# Reading an interface: a minibinder for CoA pyrophosphatase

A loop tryptophan, with its broad aromatic ring, is the landmark of our site on CoA pyrophosphatase from Xanthomonadaceae. The site also takes in strands, other loops and a few helical residues, and facing it is a 79-residue minibinder.

Target sequence: MDAAALADWLRGALHPLDAPPAVAPWNLSDLTGLVQPRAPHPAAVLVGVIPRAAGAGVLLTRRTDGLRHHGGQVSFPGGRIEPDDPSPAAAALREAREEVGLQAAQARMLGYLDPLLTITGFRVLPTVVLVDPGFQPVPEPGEVAEVFEVPLELLMDPAQLDTIELEFGGRARHVFQYRYQPQRIWGATASILYNLRERLAGSNQWRV

Starting binder: MSEEEFRESVAFIRKLLEEQGPDYIKRFIEGIREAAREHPDERDYYLQLAIILLFMHQGSPKADPDVIDLAIELIKELR

The predicted pose of the binder on its target:
């Protein structure tokens, strides 16, 4: 799939840039009773999709965990939305520039996924971008131990994702993790990739 | 588990995860396993505690994959 076709396919599954979704996080029921009751802090992440001859890649980081044992958590570039960010997409790009050196000229913003709540009380709005294949990552060593790609086709394959349904606190709740090795993907990162998969499929039975 | 017990368990697990590192949390999970085997009439309580721990830990920025694996293994044993 060439870069233009990839961008069109992704954009069809996204909220437009000029209309960031204001809805409740799609996973709210998974976390009810687990997150302290207060207004969540706004955050943004960048979902970078890189066109490649062998198939698109998804840009991921492994965080510097301070302990330097077994590596850190795998996540998208991202952080808090600051008051002077003009949009959630701008916040995502600012964080990606700081953490992995992605320049604005190397990123074509496509749109937003659905917002996600984290156990730590953040409302995360992911921005999907098309990344120039010539981008060379420059990890910020205080925050990022490694920058790497995982094939988009692998991440969108239902056979690669464990969806574990658990009942507790009076609710059915969901845990997502990928079987992909050596990079473990779980938590918020796996949940965001699940949301992308469901939106690309044009169906989200889990959300009803 | 009653609504009160759920809230108390969530508060307890939150404090545990805030104060303790992964090695202690792994031992805590093994403690739950042993307690559930010794007290099968309280199996549902220990199952709920393990599930709360999994959800709160795996969503944390400091999540440890060995803790996640042990919690999932315990949940599968107790279900």
């Amino acid at each position: 799939m060439d870069a233009a076709a990839l961008a069109d396919w992704l954009r069809g599954a996204l909220h437009p840039l000029d209309a960031p979704p204001a809805v409740a996080p799609w996973n709210l029921s998974d976390l009810t009773g687990l997150v302290q009751p207060r207004a969540p802090h706004p955050a943004a992440v960048l979902v970078g999709v890189i066109p490649r001859a062998a198939g698109a890649g998804v840009l991921l980081t492994r965080r510097t965990d301070g302990l330097r044992h077994h590596g850190g958590q795998v996540s998208f570039p991202g952080g808090r939305i600051e008051p002077d960010d003009p949009s959630p997409a701008a916040a995502a790009l600012r964080e990606a520039r700081e953490e992995v050196g992605l320049q604005a000229a190397q990123a074509r913003m496509l749109g937003y996924l659905d917002p996600l709540l984290t156990i730590t009380g953040f409302r995360v709005l992911p921005t999907v971008v098309l990344v120039d294949p010539g981008f060379q990552p420059v990890p910020e060593p205080g925050e990022v131990a490694e920058v790497f790609e995982v094939p988009l086709e692998l991440l969108m394959d239902p056979a690669q994702l464990d969806t574990i349904e658990l009942e507790f606190g009076g609710r059915a709740r969901h845990v997502f993790q990928y079987r992909y090795q050596p990079q473990r993907i779980w938590g918020a990162t796996a949940s965001i990739l699940y949301n992308l998969r469901e939106r690309l499929a044009g169906s989200n039975q889990w959300r009803v | 588990m009653s609504e009160e017990e759920f809230r108390e368990s969530v508060a307890f697990i939150r404090k545990l995860l805030e104060e303790q590192g992964p090695d202690y949390i792994k031992r805590f999970i093994e403690g739950i396993r042993e307690a559930a085997r010794e007290h099968p009439d309280e199996r549902d309580y220990y199952l709920q505690l393990a599930i709360i721990l999994l959800f709160m830990h795996q969503g944390s920025p400091k999540a440890d994959p060995d803790v996640i694996d042990l919690a999932i293994e315990l949940i599968k044993e107790l279900r």

All structures and binding effects here are computed rather than measured, so they may be mistaken. Each step mutates the binder and compares the result with the reference, the best design so far.

## Step 1: I75V and R79L

Q: True or false: I75V with R79L is predicted to cost the binder some binding.

A: True, predicted binding is lost, and the starting design remains the reference. Val75 in helix 4 and the terminal Leu79 still touch target Leu166. Leucine, however, cannot reproduce arginine's hydrogen bond to the target's Glu165 backbone, and binder Gln48 loses its bond to the target's Glu167 backbone. Loosening the hold on this strand probably explains the decline.

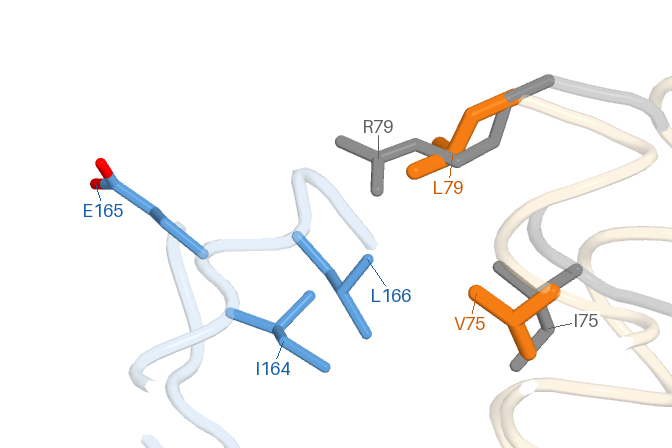
R79L and I75V beside target Ile164, Glu165 and Leu166, with old side chains gray, new ones orange and target residues blue. Here and below, any dashes link polar atoms that lie close in one sampled model; only those that persist from model to model count as bonds in the text.

## Step 2: F6H and G59I

Q: Which better describes the F6H, G59I variant: a stronger predicted binder than the reference, or a weaker one?

A: A far weaker one in the prediction, with no reliable placement on the target. In the reference, Phe6 of helix 1 lies against target Gly33, Leu34, Phe168 and Gly169, while Gly59 of helix 3 grazes target Ile119 and Thr120. Polar histidine may suit the first patch poorly, but either mutation could be responsible.

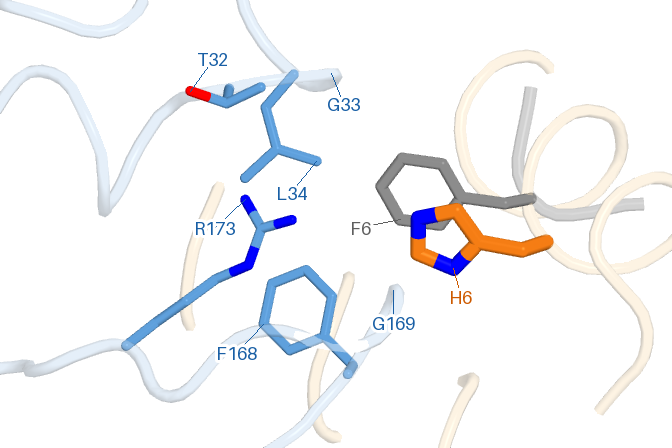
F6H near target Gly33, Leu34, Phe168 and Gly169.

## Step 3: G59M and K62G

Q: I would appreciate your view: should G59M with K62G make the binder stick better?

A: Yes, modelled binding improves, and this becomes the reference. Where glycine offered no side chain, Met59 reaches target Ile119 and Gly187. Loop residue 62, previously without a lasting contact, now bonds through its backbone to target Gln73, as binder Ser60 lets go of it.

Binder Leu54 and Phe55 also gain packing, although Gln58 loses its backbone bond to target Trp186. Methionine plausibly fills nonpolar space while glycine lets the loop adjust; we cannot divide the credit.

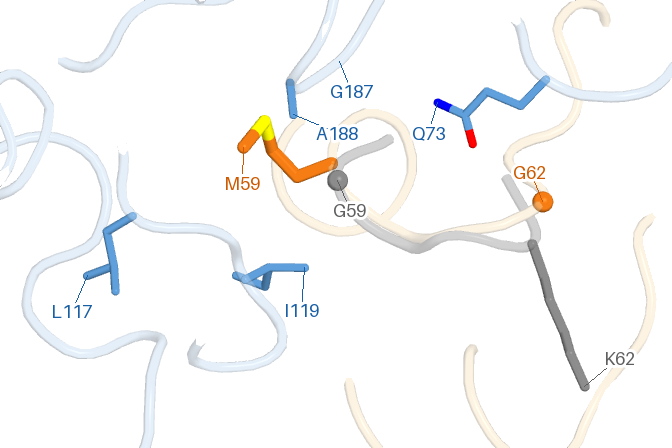
G59M and K62G with target Gln73, Ile119, Gly187 and Ala188.

## Step 4: F55Y and S60L

Q: What happens to predicted affinity when F55Y and S60L are introduced?

A: Predicted affinity holds about steady, so the reference stays. Tyr55 in helix 3 keeps most of phenylalanine's neighbours, trading target Asp30 for Leu166. In the loop, Leu60 rests on target Ile119, which serine only brushed. That gain may offset binder Pro61 leaving target Thr120 and binder Asp69 losing its salt bridge to target Arg179.

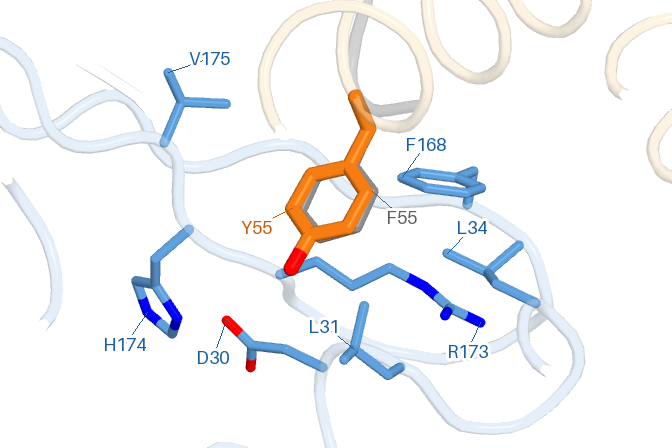
F55Y among target Leu31, Leu34, Phe168, Arg173 and Val175.

## Step 5: Q48R and P65W

Q: True or false: Q48R with P65W would weaken modelled binding.

A: True, modelled binding weakens. Trp65 in helix 4 keeps proline's contacts with target Arg184 and Trp186 and adds Gln177. But Arg48 in helix 3 gives up glutamine's hydrogen bond to the target's Glu167 backbone and its contact with Phe168. That loss may outweigh the extra surface tryptophan covers.

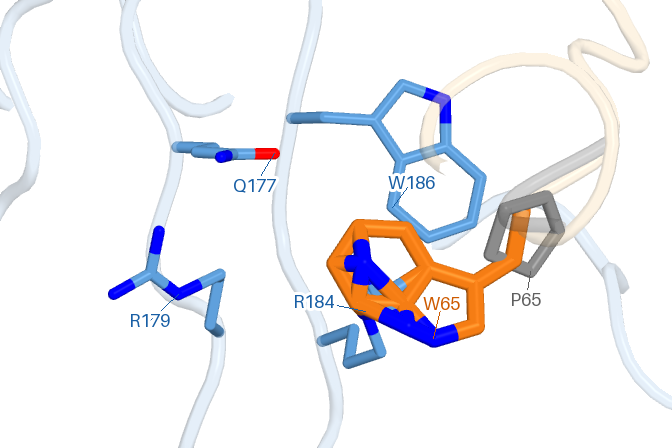
P65W beside target Gln177, Arg179, Arg184 and Trp186.

## Step 6: S60Q and D69L

Q: Would you expect the S60Q, D69L variant to be stronger than the reference, or weaker?

A: Much weaker, as computed, and its bound arrangement is uncertain. In the reference, Ser60 only skims target Gln73 and Ile119, whereas Asp69 in helix 4 pairs with target Arg179 and Arg184. Leucine has no charge to offer those arginines, a likely cause, though S60Q may contribute.

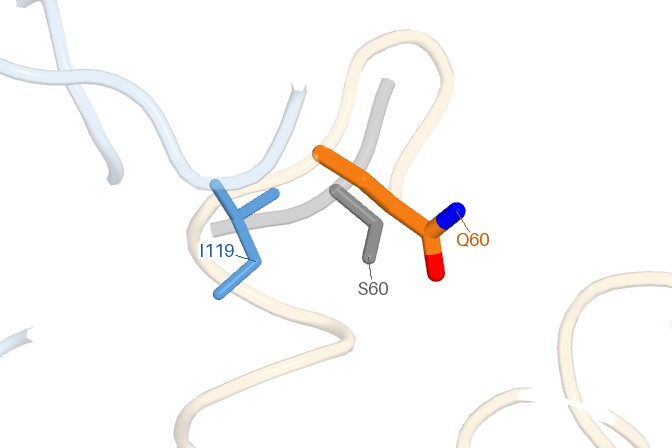
S60Q next to target Ile119.

## Step 7: F6M and P61I

Q: What is your view of F6M with P61I: does the modelled binder stick better?

A: No, predicted binding gets worse. Met6 still meets target Phe168 and Gly169 but misses Leu34. Ile61 merely brushes target Gln73, where proline sat against target Thr120, and the salt bridge to target Arg179 disappears. Phenylalanine's flat face and proline's restraint on the loop may both be missed.

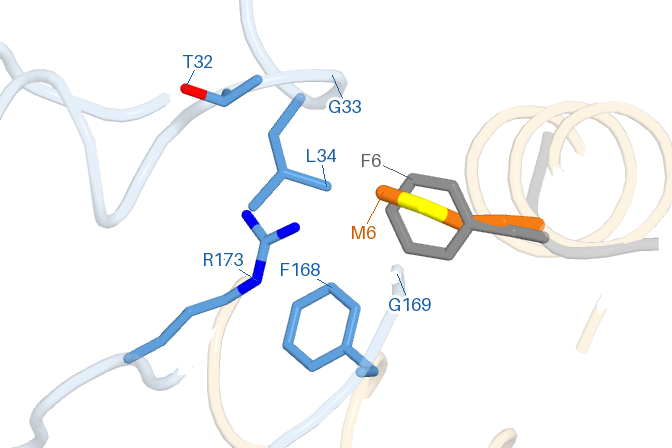
F6M with target Leu34, Phe168 and Gly169.

## Step 8: D64A and D69H

Q: Where does computed affinity go with D64A and D69H?

A: Computed affinity falls sharply. Ala64 loses the loop aspartate's faint touch on target His70, and His69 abandons target Arg179 and Arg184. Binder Leu54 and Gly62 also release target Leu166 and Gln73, respectively. Histidine is polar but not negative, so the missing charge at 69 is again a suspect.

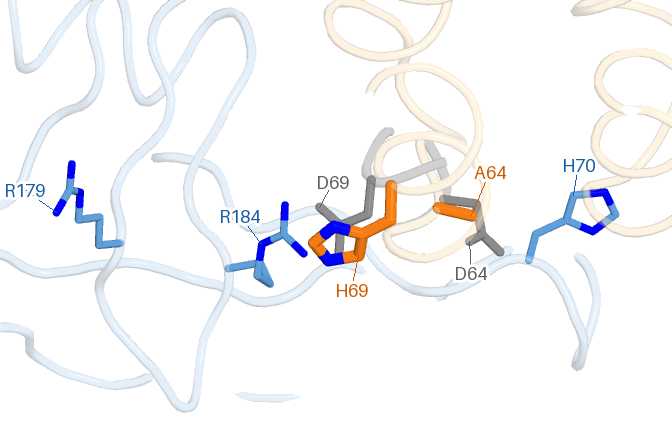
D69H and D64A with target His70, Arg179 and Arg184.

## Step 9: P22R and D64E

Q: True or false: P22R with D64E is expected to cost some binding.

A: True, expected binding drops. Position 22 in helix 2 has no lasting target contact before or after, and Glu64 loses the slight contact with target His70. Elsewhere, binder Leu54, Gly62 and Asp69 part from target Leu166, Gln73 and Arg179, respectively. The mutated residues' own contacts explain little; perhaps the originals help shape the binder.

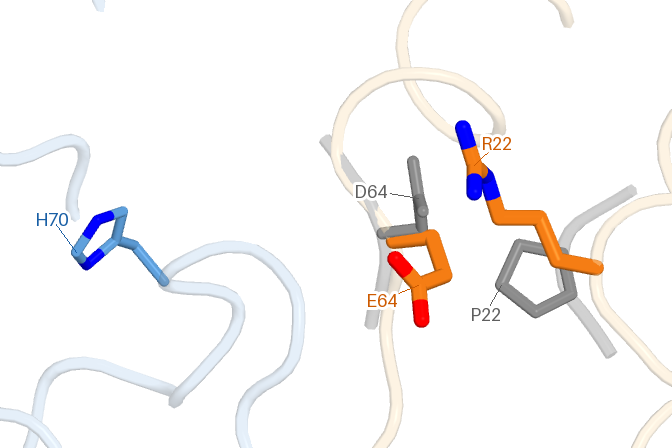
D64E and P22R, with target His70.

## Step 10: F55Y and D69Y

Q: Which fits F55Y with D69Y: stronger predicted binding than the reference, or weaker?

A: Far weaker predicted binding. Tyr55 retains most of phenylalanine's packing, but Tyr69 leaves the target's arginines and finds no steady partner. Binder Leu54 also comes off target Leu166, and binder Ala63 off target Trp186. Since F55Y is tolerated alongside S60L, replacing Asp69 is the likelier cause.

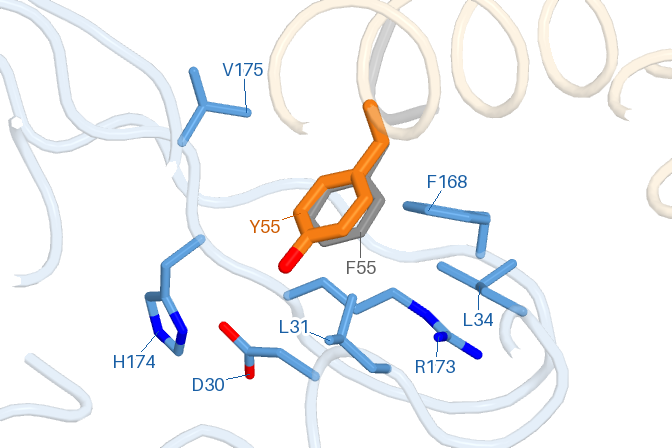
F55Y with target Asp30, Leu31, Leu34, Phe168 and Val175.

## Step 11: V10L and F55H

Q: Help me judge V10L with F55H: should the binder hold on better?

A: No, modelled binding is much worse, and no trustworthy complex emerges. In the reference, Val10 of helix 1 and Phe55 both touch target Leu34, with Phe55 also meeting target Leu31, Phe168 and Val175. Polar histidine may be costly in these greasy surroundings, or the larger leucine may crowd them.

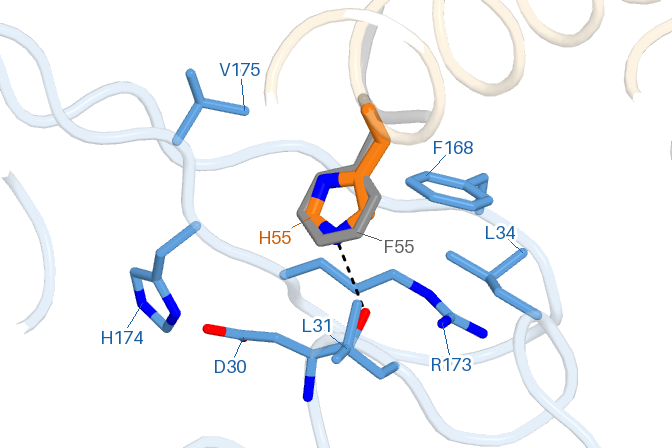
F55H among target Leu31, Leu34, Phe168 and Val175.

## Step 12: F55L and Q58H

Q: How does predicted affinity respond to F55L and Q58H?

A: Predicted affinity rises, and both mutations enter the reference. Leu55 keeps target Leu34, Phe168 and Arg173, gains Leu166, and gives up Asp30, Leu31 and Val175. His58, a turn along helix 3, touches target Val175 as glutamine did.

Neighbours rearrange too: binder Val10 reaches target Phe168, binder Met59 reaches target Ala188, and binder Leu54 shifts from target Leu166 to Val175. A smaller, still hydrophobic residue at 55 may let the helix settle, though neither mutation is tested alone.

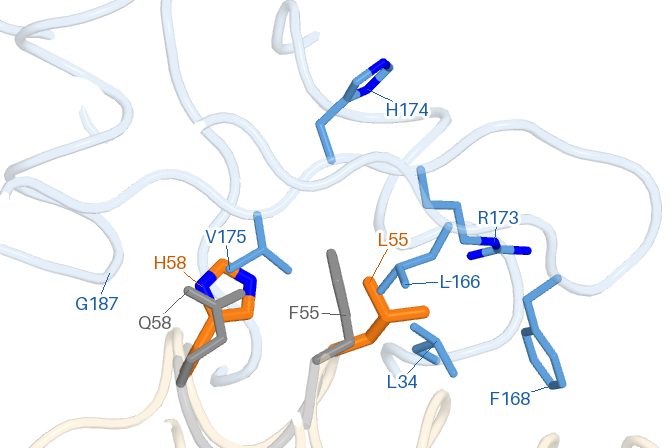
F55L and Q58H with target Leu34, Leu166, Phe168 and Val175.

## Step 13: E4K and P65G

Q: True or false: E4K with P65G would sacrifice some predicted binding.

A: False; predicted binding is roughly retained, and the reference is unchanged. Position 4 in helix 1 makes no steady target contact with either charge. Gly65 exchanges proline's packing against target Arg184 and Trp186 for a backbone hydrogen bond to that arginine, apparently an even trade.

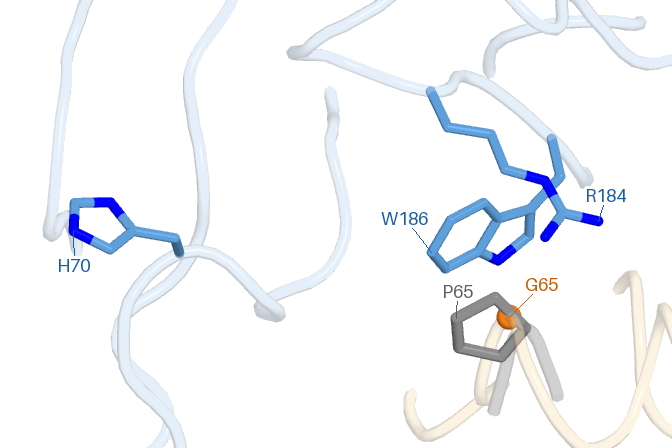
P65G near target His70, Arg184 and Trp186.

## Step 14: E18A and I51Q

Q: Is the E18A, I51Q variant modelled as a stronger binder than the reference, or a weaker one?

A: It is modelled as stronger, and becomes the reference. Gln51 in helix 3 preserves isoleucine's packing against target Leu166 and Phe168 and adds a hydrogen bond to the Glu167 backbone between them. Binder His58 gains a bond to the target's Phe176 backbone, while some nearby packing shifts or lapses.

Glutamine seems suited to this strand, with a nonpolar stem for side chains and an amide for backbone. Position 18 in helix 1 has no steady target contact either way, but alanine could help indirectly.

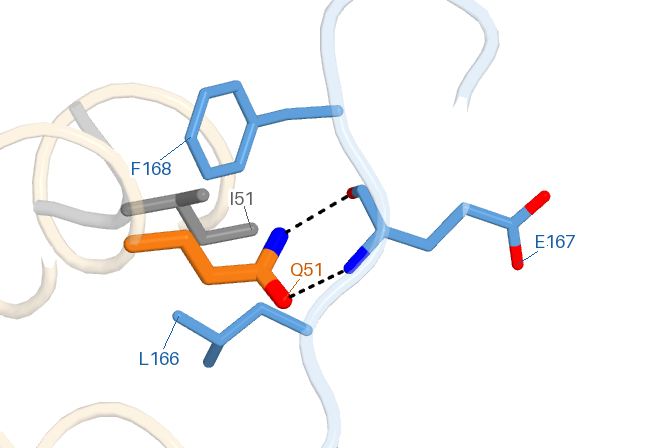
I51Q beside target Leu166, Glu167 and Phe168.

## Step 15: F6V and L54E

Q: What happens to computed affinity with F6V and L54E?

A: Computed affinity falls steeply, and the variant cannot be placed with confidence. In the reference, Phe6 covers target Gly33, Phe168 and Gly169, and Leu54 of helix 3 meets target Leu166. Valine may be too short, and glutamate would put a charge against a nonpolar side chain; either could do the damage.

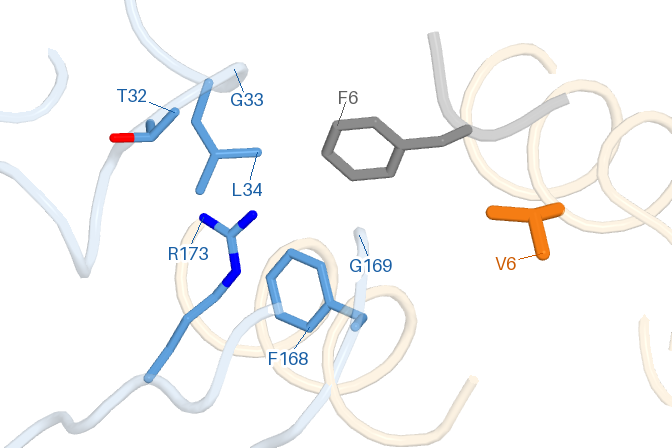
F6V overlaid on the reference pose, with target Gly33, Leu34, Phe168 and Gly169.

## The resulting design

The best design comes from step 14 and carries E18A, I51Q, F55L, Q58H, G59M and K62G. Its predicted binding is far better than the starting design's, and its interface is modelled with confidence.

Final binder: MSEEEFRESVAFIRKLLAEQGPDYIKRFIEGIREAAREHPDERDYYLQLAQILLLMHHMSPGADPDVIDLAIELIKELR

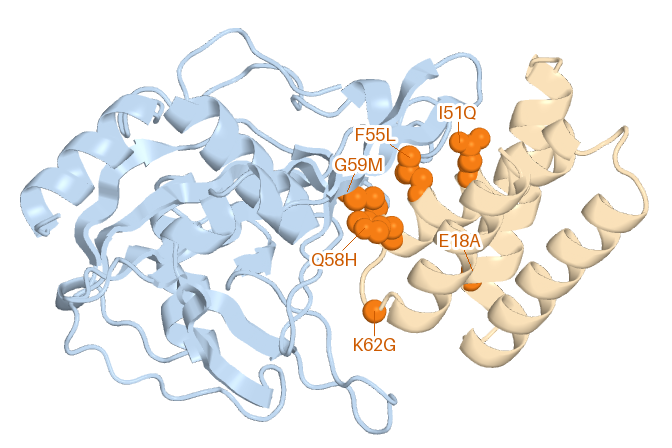
The whole final complex, with the target pale blue, the binder pale orange and side chains that differ from the start as orange spheres.

## What this target wants

The predictions favor hydrophobic cover for target Leu34, Leu166 and Phe168, supplied by binder Phe6, Val10, Leu54 and Leu55, with Met59 extending toward target Ile119 and Ala188. They favor polar side chains that reach the target's backbone, as binder Gln51, His58 and Arg79 do. Farther along, they favor binder Pro61 and Gly62 against target Thr120 and Gln73, nonpolar packing around target Trp186, and a negative charge at binder position 69 facing target Arg184.

They disfavor removing that charge, replacing binder Phe6 or Asp64, and putting histidine at 55 or glutamate at 54. Because every mutation comes with a partner, these preferences are inferences, best supported at positions 6 and 69, where several different replacements all accompany weaker predicted binding.